# Nanobody replacements against a Thioalkalivibrio PqqD family protein

The target was the HPr-rel-A system PqqD family protein from Thioalkalivibrio.

Target sequence: MSVSEESLALIPLPAAHVRAWGESVVVYDQRCGETHVLQPPLIDIFQALQEGPMTPATLFEYLEQRYDATEGDLVDAMQAGLSQLRQHDLIRVSPESRDA

Starting nanobody, numbered sequentially along the chain: EVQLVESGGGVVQPGGSLRLSCAASGFTISDYVMYWYRQAAGIERELIAYIKNNGVTYYVDSVKGRFTISRDNSENTMYLQMNSLRAEDTGLYYCARDEELFGVSSRGTPPTLHWGQGTLVTVSS

Backbone model:
Amino acid sequence: MSVSEESLALIPLPAAHVRAWGESVVVYDQRCGETHVLQPPLIDIFQALQEGPMTPATLFEYLEQRYDATEGDLVDAMQAGLSQLRQHDLIRVSPESRDA
Amino acid sequence: EVQLVESGGGVVQPGGSLRLSCAASGFTISDYVMYWYRQAAGIERELIAYIKNNGVTYYVDSVKGRFTISRDNSENTMYLQMNSLRAEDTGLYYCARDEELFGVSSRGTPPTLHWGQGTLVTVSS
């Protein structure tokens, strides 16, 4: 299965626990009491996923509209950003969600 | 505070070797694209090499095969191993970090680098 078959989703987070702070976004994770400060491009990844689950291909299109980079550089940055969000336990990666 | 401190510059004969170091503080070096630039007298700073956050490296043709960029994440330090040095390699060598995480800039925003102070390399007989 290709990477485009995966579904990326934020963990459930109350809106009050997500705050803009200058050019950063601050996320409070009440499950562990940790606070995360997100910078671009993590902010844009996080904000895209606030709208709902999506595939890596859809996320890439979202980022492509917002960043000047070669396709390869942007894919690398997206993968690095997703890896950091996973390390903080802020996103889930699951097999493709299908209506069938 | 983000800081980059270069060291290892000096005077060396043609054909010799030097190893430059760039000690980073205030950030994790492996989260950013890191660069080496050099500046000869009367010339703009020129890119010579970079190492991406994922470890992929790039070299301009004039140094390819002679220079090697590397990093030690446990020491938060980047290196430039310079071999087979030539007179035209003389200059002030800077390390730099991309201001944006993972080396990507928002659309319409000029790229911005955070610079070190530089270390002088002189290749002369």

All complexes described here were modelled, and the binding outcomes drawn from them are predictions, not measurements.

## CDR3 and the target residues beneath it

Mutant 1 carried R107N. In the starting design, binder R107 hydrogen-bonded to the target backbone from E64 through Y67, lay against R66, Y67 and D68, and formed a salt bridge with D68. For R107N, the model expected binding to fall. No reliable pose emerged, but asparagine is probably too short to span that stretch. The starting design remained the current lead.

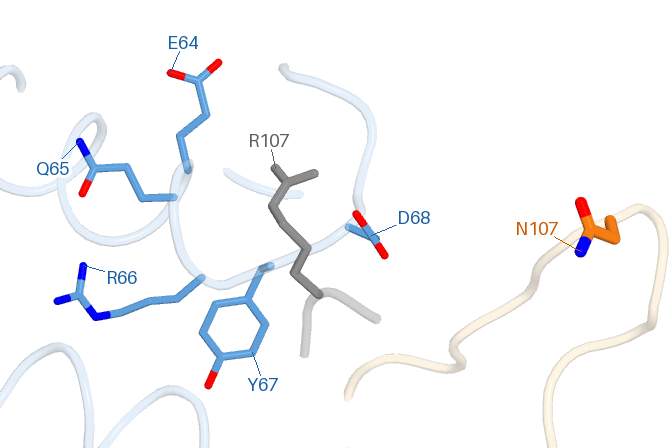
R107N overlaid on the earlier pose near target E64 to D68, with the old side chain gray, the new one orange and target residues blue. Throughout, dashed lines are the polar contacts of just the one model drawn; only those that persist from model to model count as bonds in the text.

Mutant 2 was N53G+R107S. Binder N53, in CDR2, only grazed target A80, while R107 held the network just described. Predicted binding went down, and the complex could not be placed with confidence. Losing arginine's reach was a plausible cause, though the pair could not separate the two effects.

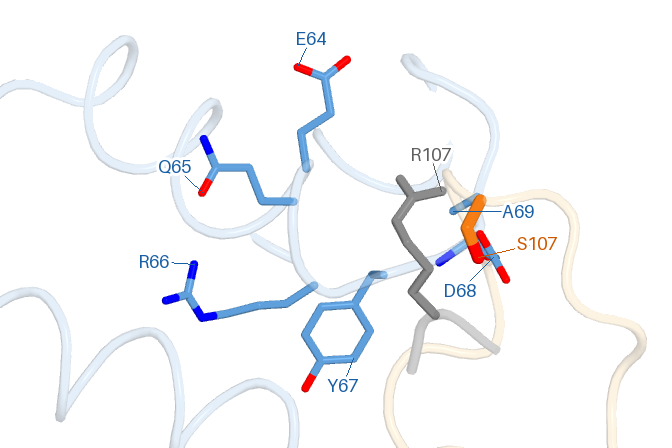
R107S overlaid on the earlier pose, beside target E64 to A69.

Mutant 3, F102N, replaced a binder ring that rested on target P41, A77, A80, G81 and Q84. With this replacement, computed affinity fell. The binding geometry was uncertain, but a small polar amide would likely cover this mostly nonpolar patch poorly.

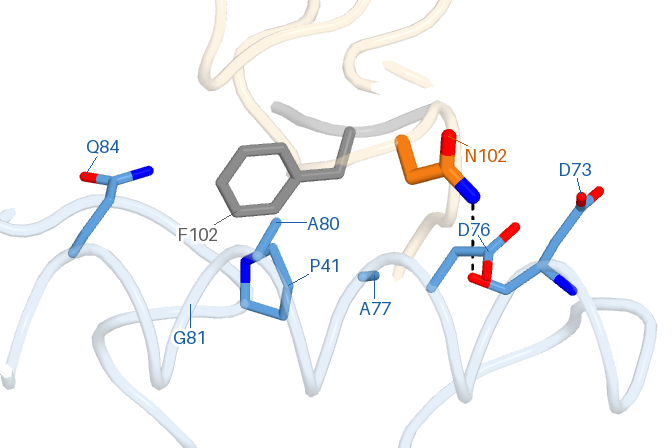
F102N with target residues including P41, A77, A80, G81 and Q84.

Mutant 4 was V104H. Binder V104 sat among target P41, Y67, A69, L74 and A77. For V104H, the model expected weaker binding. It offered no dependable pose, though histidine may be too large and polar for a hydrophobic recess that accommodated valine.

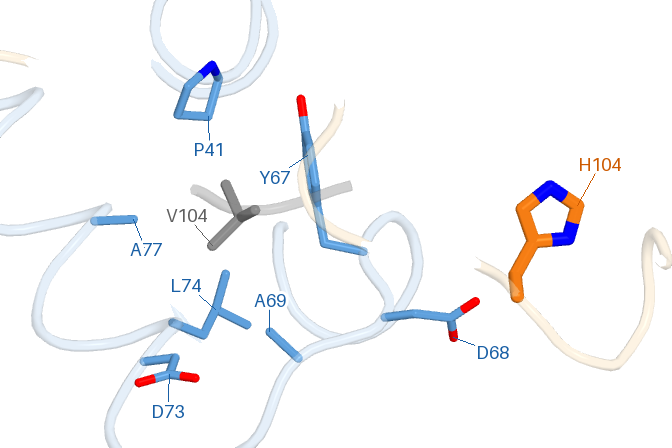
V104H superimposed on the earlier pose, among target P41, Y67, A69, L74 and A77.

Mutant 5 carried S105Y, at a binder residue whose backbone hydrogen-bonded to the backbone of target D68. Modelled binding went down, with no trustworthy pose to inspect. A main-chain bond does not itself require serine, so the known contact did not explain the loss.

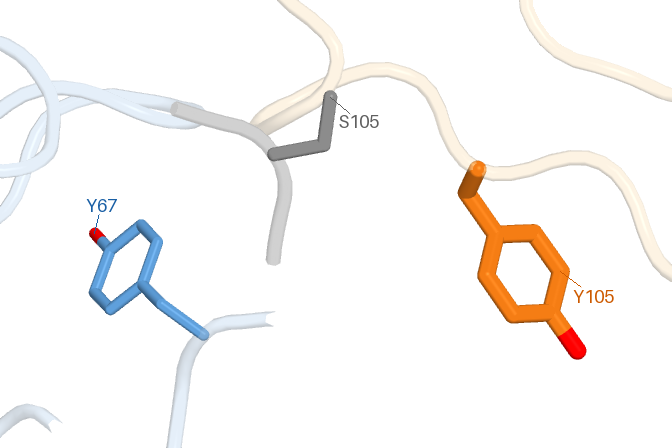
S105Y placed on the earlier pose, next to target Y67.

Mutant 6 was G108N. The backbone of binder G108 also hydrogen-bonded to target D68. The replacement lowered predicted affinity and left the pose unresolved. Glycine may allow a turn or close approach that a side chain hinders. None of these replacements was carried forward.

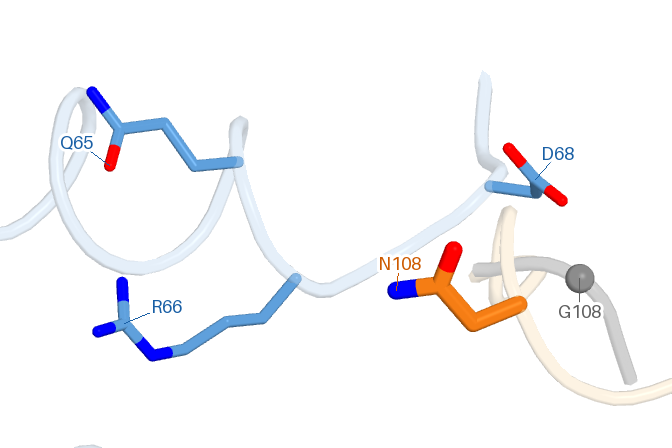
G108N overlaid on the earlier pose, near target Q65, R66 and D68.

## CDR2 and the base of CDR3

Mutant 7 combined N53F+E99D. Binder N53 had only brushed target A80, and binder E99 had no consistent partner on the target. For N53F+E99D, the model expected binding to rise sharply. F53 now lay against target D76 and A80, while D99 made marginal contact with target Q39. A ring covering more of the helix surface was a plausible contributor, but neither replacement was tested alone, so the gain belonged to the pair. Both were kept in the current lead.

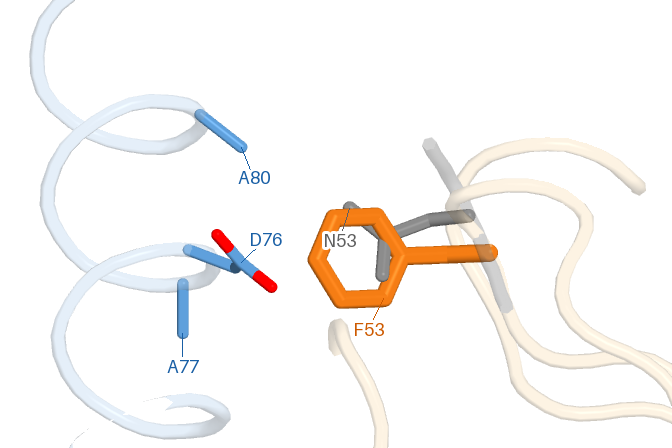
N53F beside target D76, A77 and A80.

## CDR3 around target P41 and D68

Mutant 8 introduced F102T into the current lead, where binder F102 still covered target P41, A77, A80, G81 and Q84. Predicted binding went down steeply, and no convincing pose was found. Like asparagine, threonine probably lacks the broad face needed to lie across these small residues.

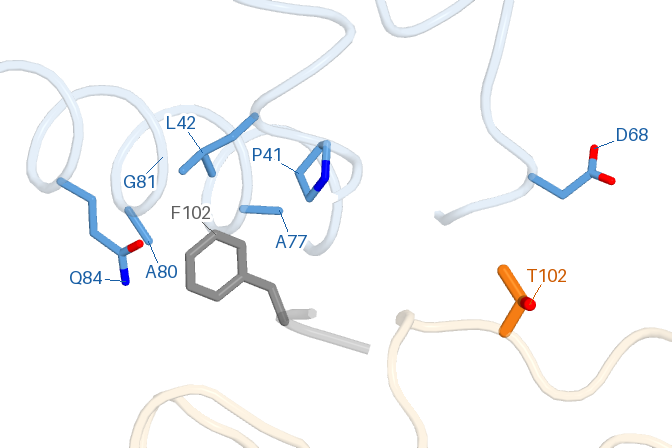
F102T superimposed on the earlier pose, with target P41, A77, A80, G81 and Q84.

Mutant 9 carried R107S alone, removing the binder arginine that bonded to the target's E64 to Y67 backbone and paired with D68. Computed affinity fell by a wide margin. Although the pose was uncertain, this mutant isolated the serine replacement as costly, probably because so short a side chain cannot reach the same partners.

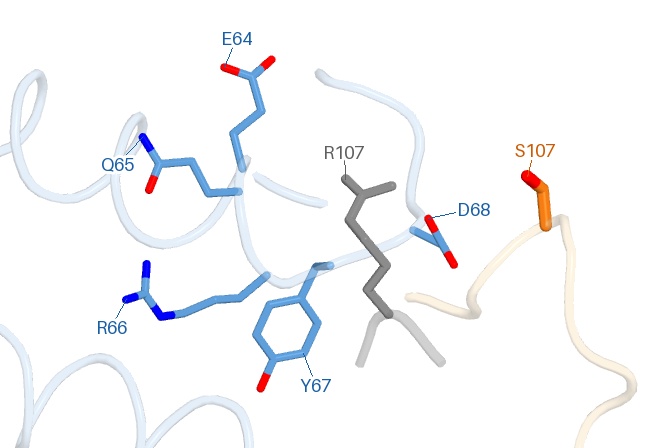
R107S placed on the earlier pose, alongside target E64 to D68.

Mutant 10, F102Y, added a hydroxyl to the binder ring lying between target P41 and the helix bearing A77 to Q84. For F102Y, the model expected binding to hold about level. Y102 kept the contacts with target P41, A77, A80 and G81 but not Q84, and binder D31 lost its hydrogen bond to Q84. Set against the asparagine and threonine results, this suggested that the aromatic ring was what mattered. The current lead retained F102.

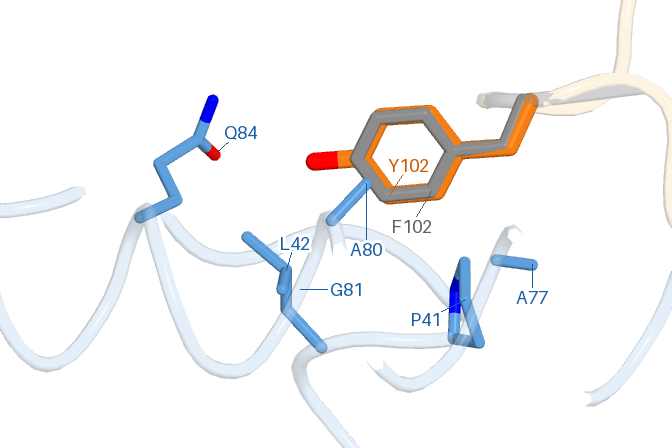
F102Y with target P41, L42, A77, A80, G81 and Q84.

Mutant 11 was L101V. In the current lead, binder L101 leaned on target Q39 and P41. Modelled binding dropped sharply. V101 touched only P41, and a new salt bridge between binder K52 and target D76 evidently did not compensate. Valine, one carbon shorter, probably could not span both of leucine's partners.

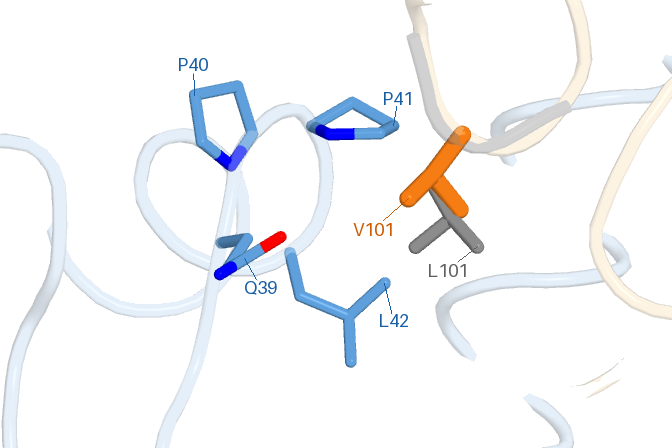
L101V near target Q39, P40, P41 and L42.

Mutant 12, L101K, put a charged chain in place of the same leucine against target Q39 and P41. With this replacement, predicted affinity fell. K101 exchanged that packing for a hydrogen bond to target Q84. Elsewhere, binder V104 gained contact with target L74, but hydrogen bonds were lost from binder N54 to target D76 and from binder R107 to the target Q65 backbone. One new polar bond seemed a poor trade for those losses.

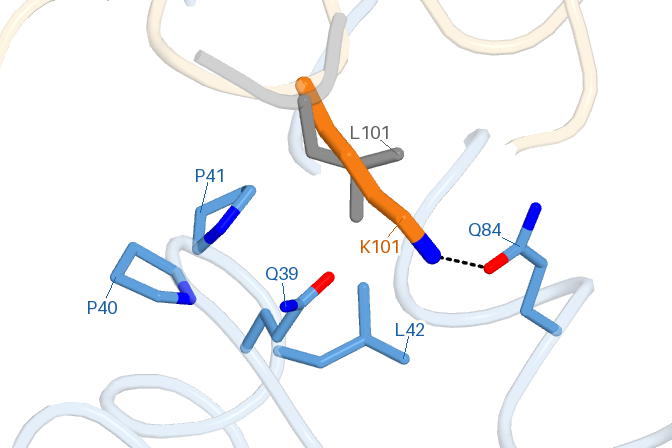
L101K with target Q39 to L42 and Q84.

Mutant 13, L101F, set an aromatic ring where leucine had met target Q39 and P41. For L101F, the model expected a large fall in binding, and it settled on no clear pose. With smaller, charged and bulkier residues all ranked below leucine, the site appeared to select for shape as well as hydrophobicity. L101 stayed.

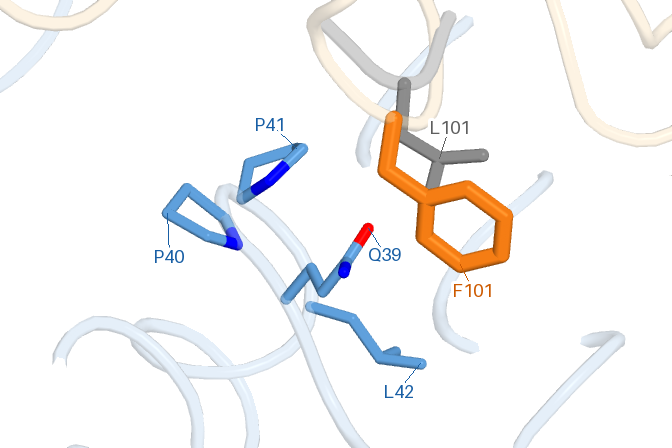
L101F beside target Q39, P40, P41 and L42.

## CDR3 beside target Y67

Mutant 14 carried S106R. Binder S106 made only glancing contact with target P40, R66, Y67 and D68. Predicted binding went up. R106 lay along target P40 and Y67 and formed a salt bridge with D44. Arginine's long stem likely supplied the packing while carrying its charge to a carboxylate beyond serine's reach. S106R joined the current lead.

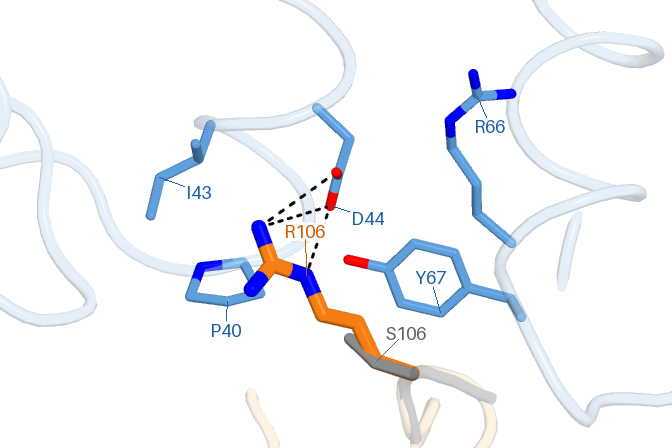
S106R among target P40, I43, D44, R66 and Y67.

Mutant 15 was R107H. In the model of the current lead, binder R107 hydrogen-bonded to the backbone of target Q65, shared a main-chain bond with R66, and rested against R66 and D68. The replacement reduced computed affinity. Yet H107 kept all those contacts, adding packing against target Y67 and a hydrogen bond to D68, so the contacts did not explain the result. Arginine's positive charge near D68 may have mattered, since histidine is mostly neutral. R107 was retained.

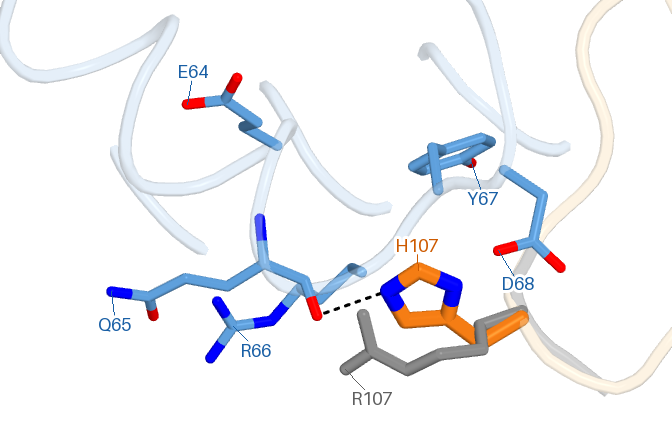
R107H alongside target E64, Q65, R66, Y67 and D68.

## CDR1

Mutant 16 carried V33W, at a binder position with no persistent target contact. For V33W, the model expected binding to rise. W33 packed against target D73, the salt-bridge partner of binder K52. The large indole probably closed a gap that valine could not cross, and the replacement was kept.

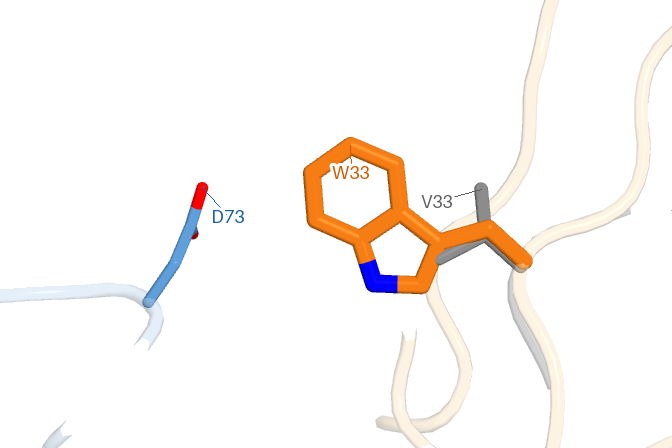
V33W next to target D73.

## The whole interface

Mutant 16 was the best design overall. It differed from the start by V33W+N53F+E99D+S106R and was predicted to bind far better, with a confidently modelled interface.

Final sequence: EVQLVESGGGVVQPGGSLRLSCAASGFTISDYWMYWYRQAAGIERELIAYIKFNGVTYYVDSVKGRFTISRDNSENTMYLQMNSLRAEDTGLYYCARDDELFGVSRRGTPPTLHWGQGTLVTVSS

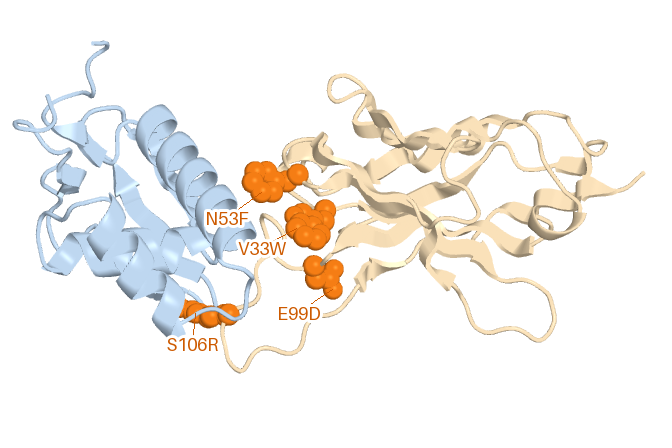
The final complex, with the target pale blue, the binder pale orange and the side chains that differ from the start as orange spheres.

The predictions favored a nonpolar CDR3 core around target P41 and the helix face bearing A77, A80 and G81. On the binder, this meant leucine at 101, an aromatic ring at 102 (phenylalanine or tyrosine) and compact valine at 104. Beside that core they favored two arginines, R106 reaching target D44, and R107 engaging target D68 and the backbone before it. Small residues were preferred at binder positions 105 and 108.

Along the target helix from D73 to Q84, the favored design placed binder W33 and F53 where smaller residues had made little or no contact, although F53 was only assessed together with D99. Polar links completed this side, from binder K52, N54 and D31 to target D73, D76 and Q84 respectively.

In the binder, the predictions argued against small polar residues at 102, valine, lysine or phenylalanine at 101, histidine at 104, added bulk at 105 or 108, and shorter, uncharged substitutes for R107.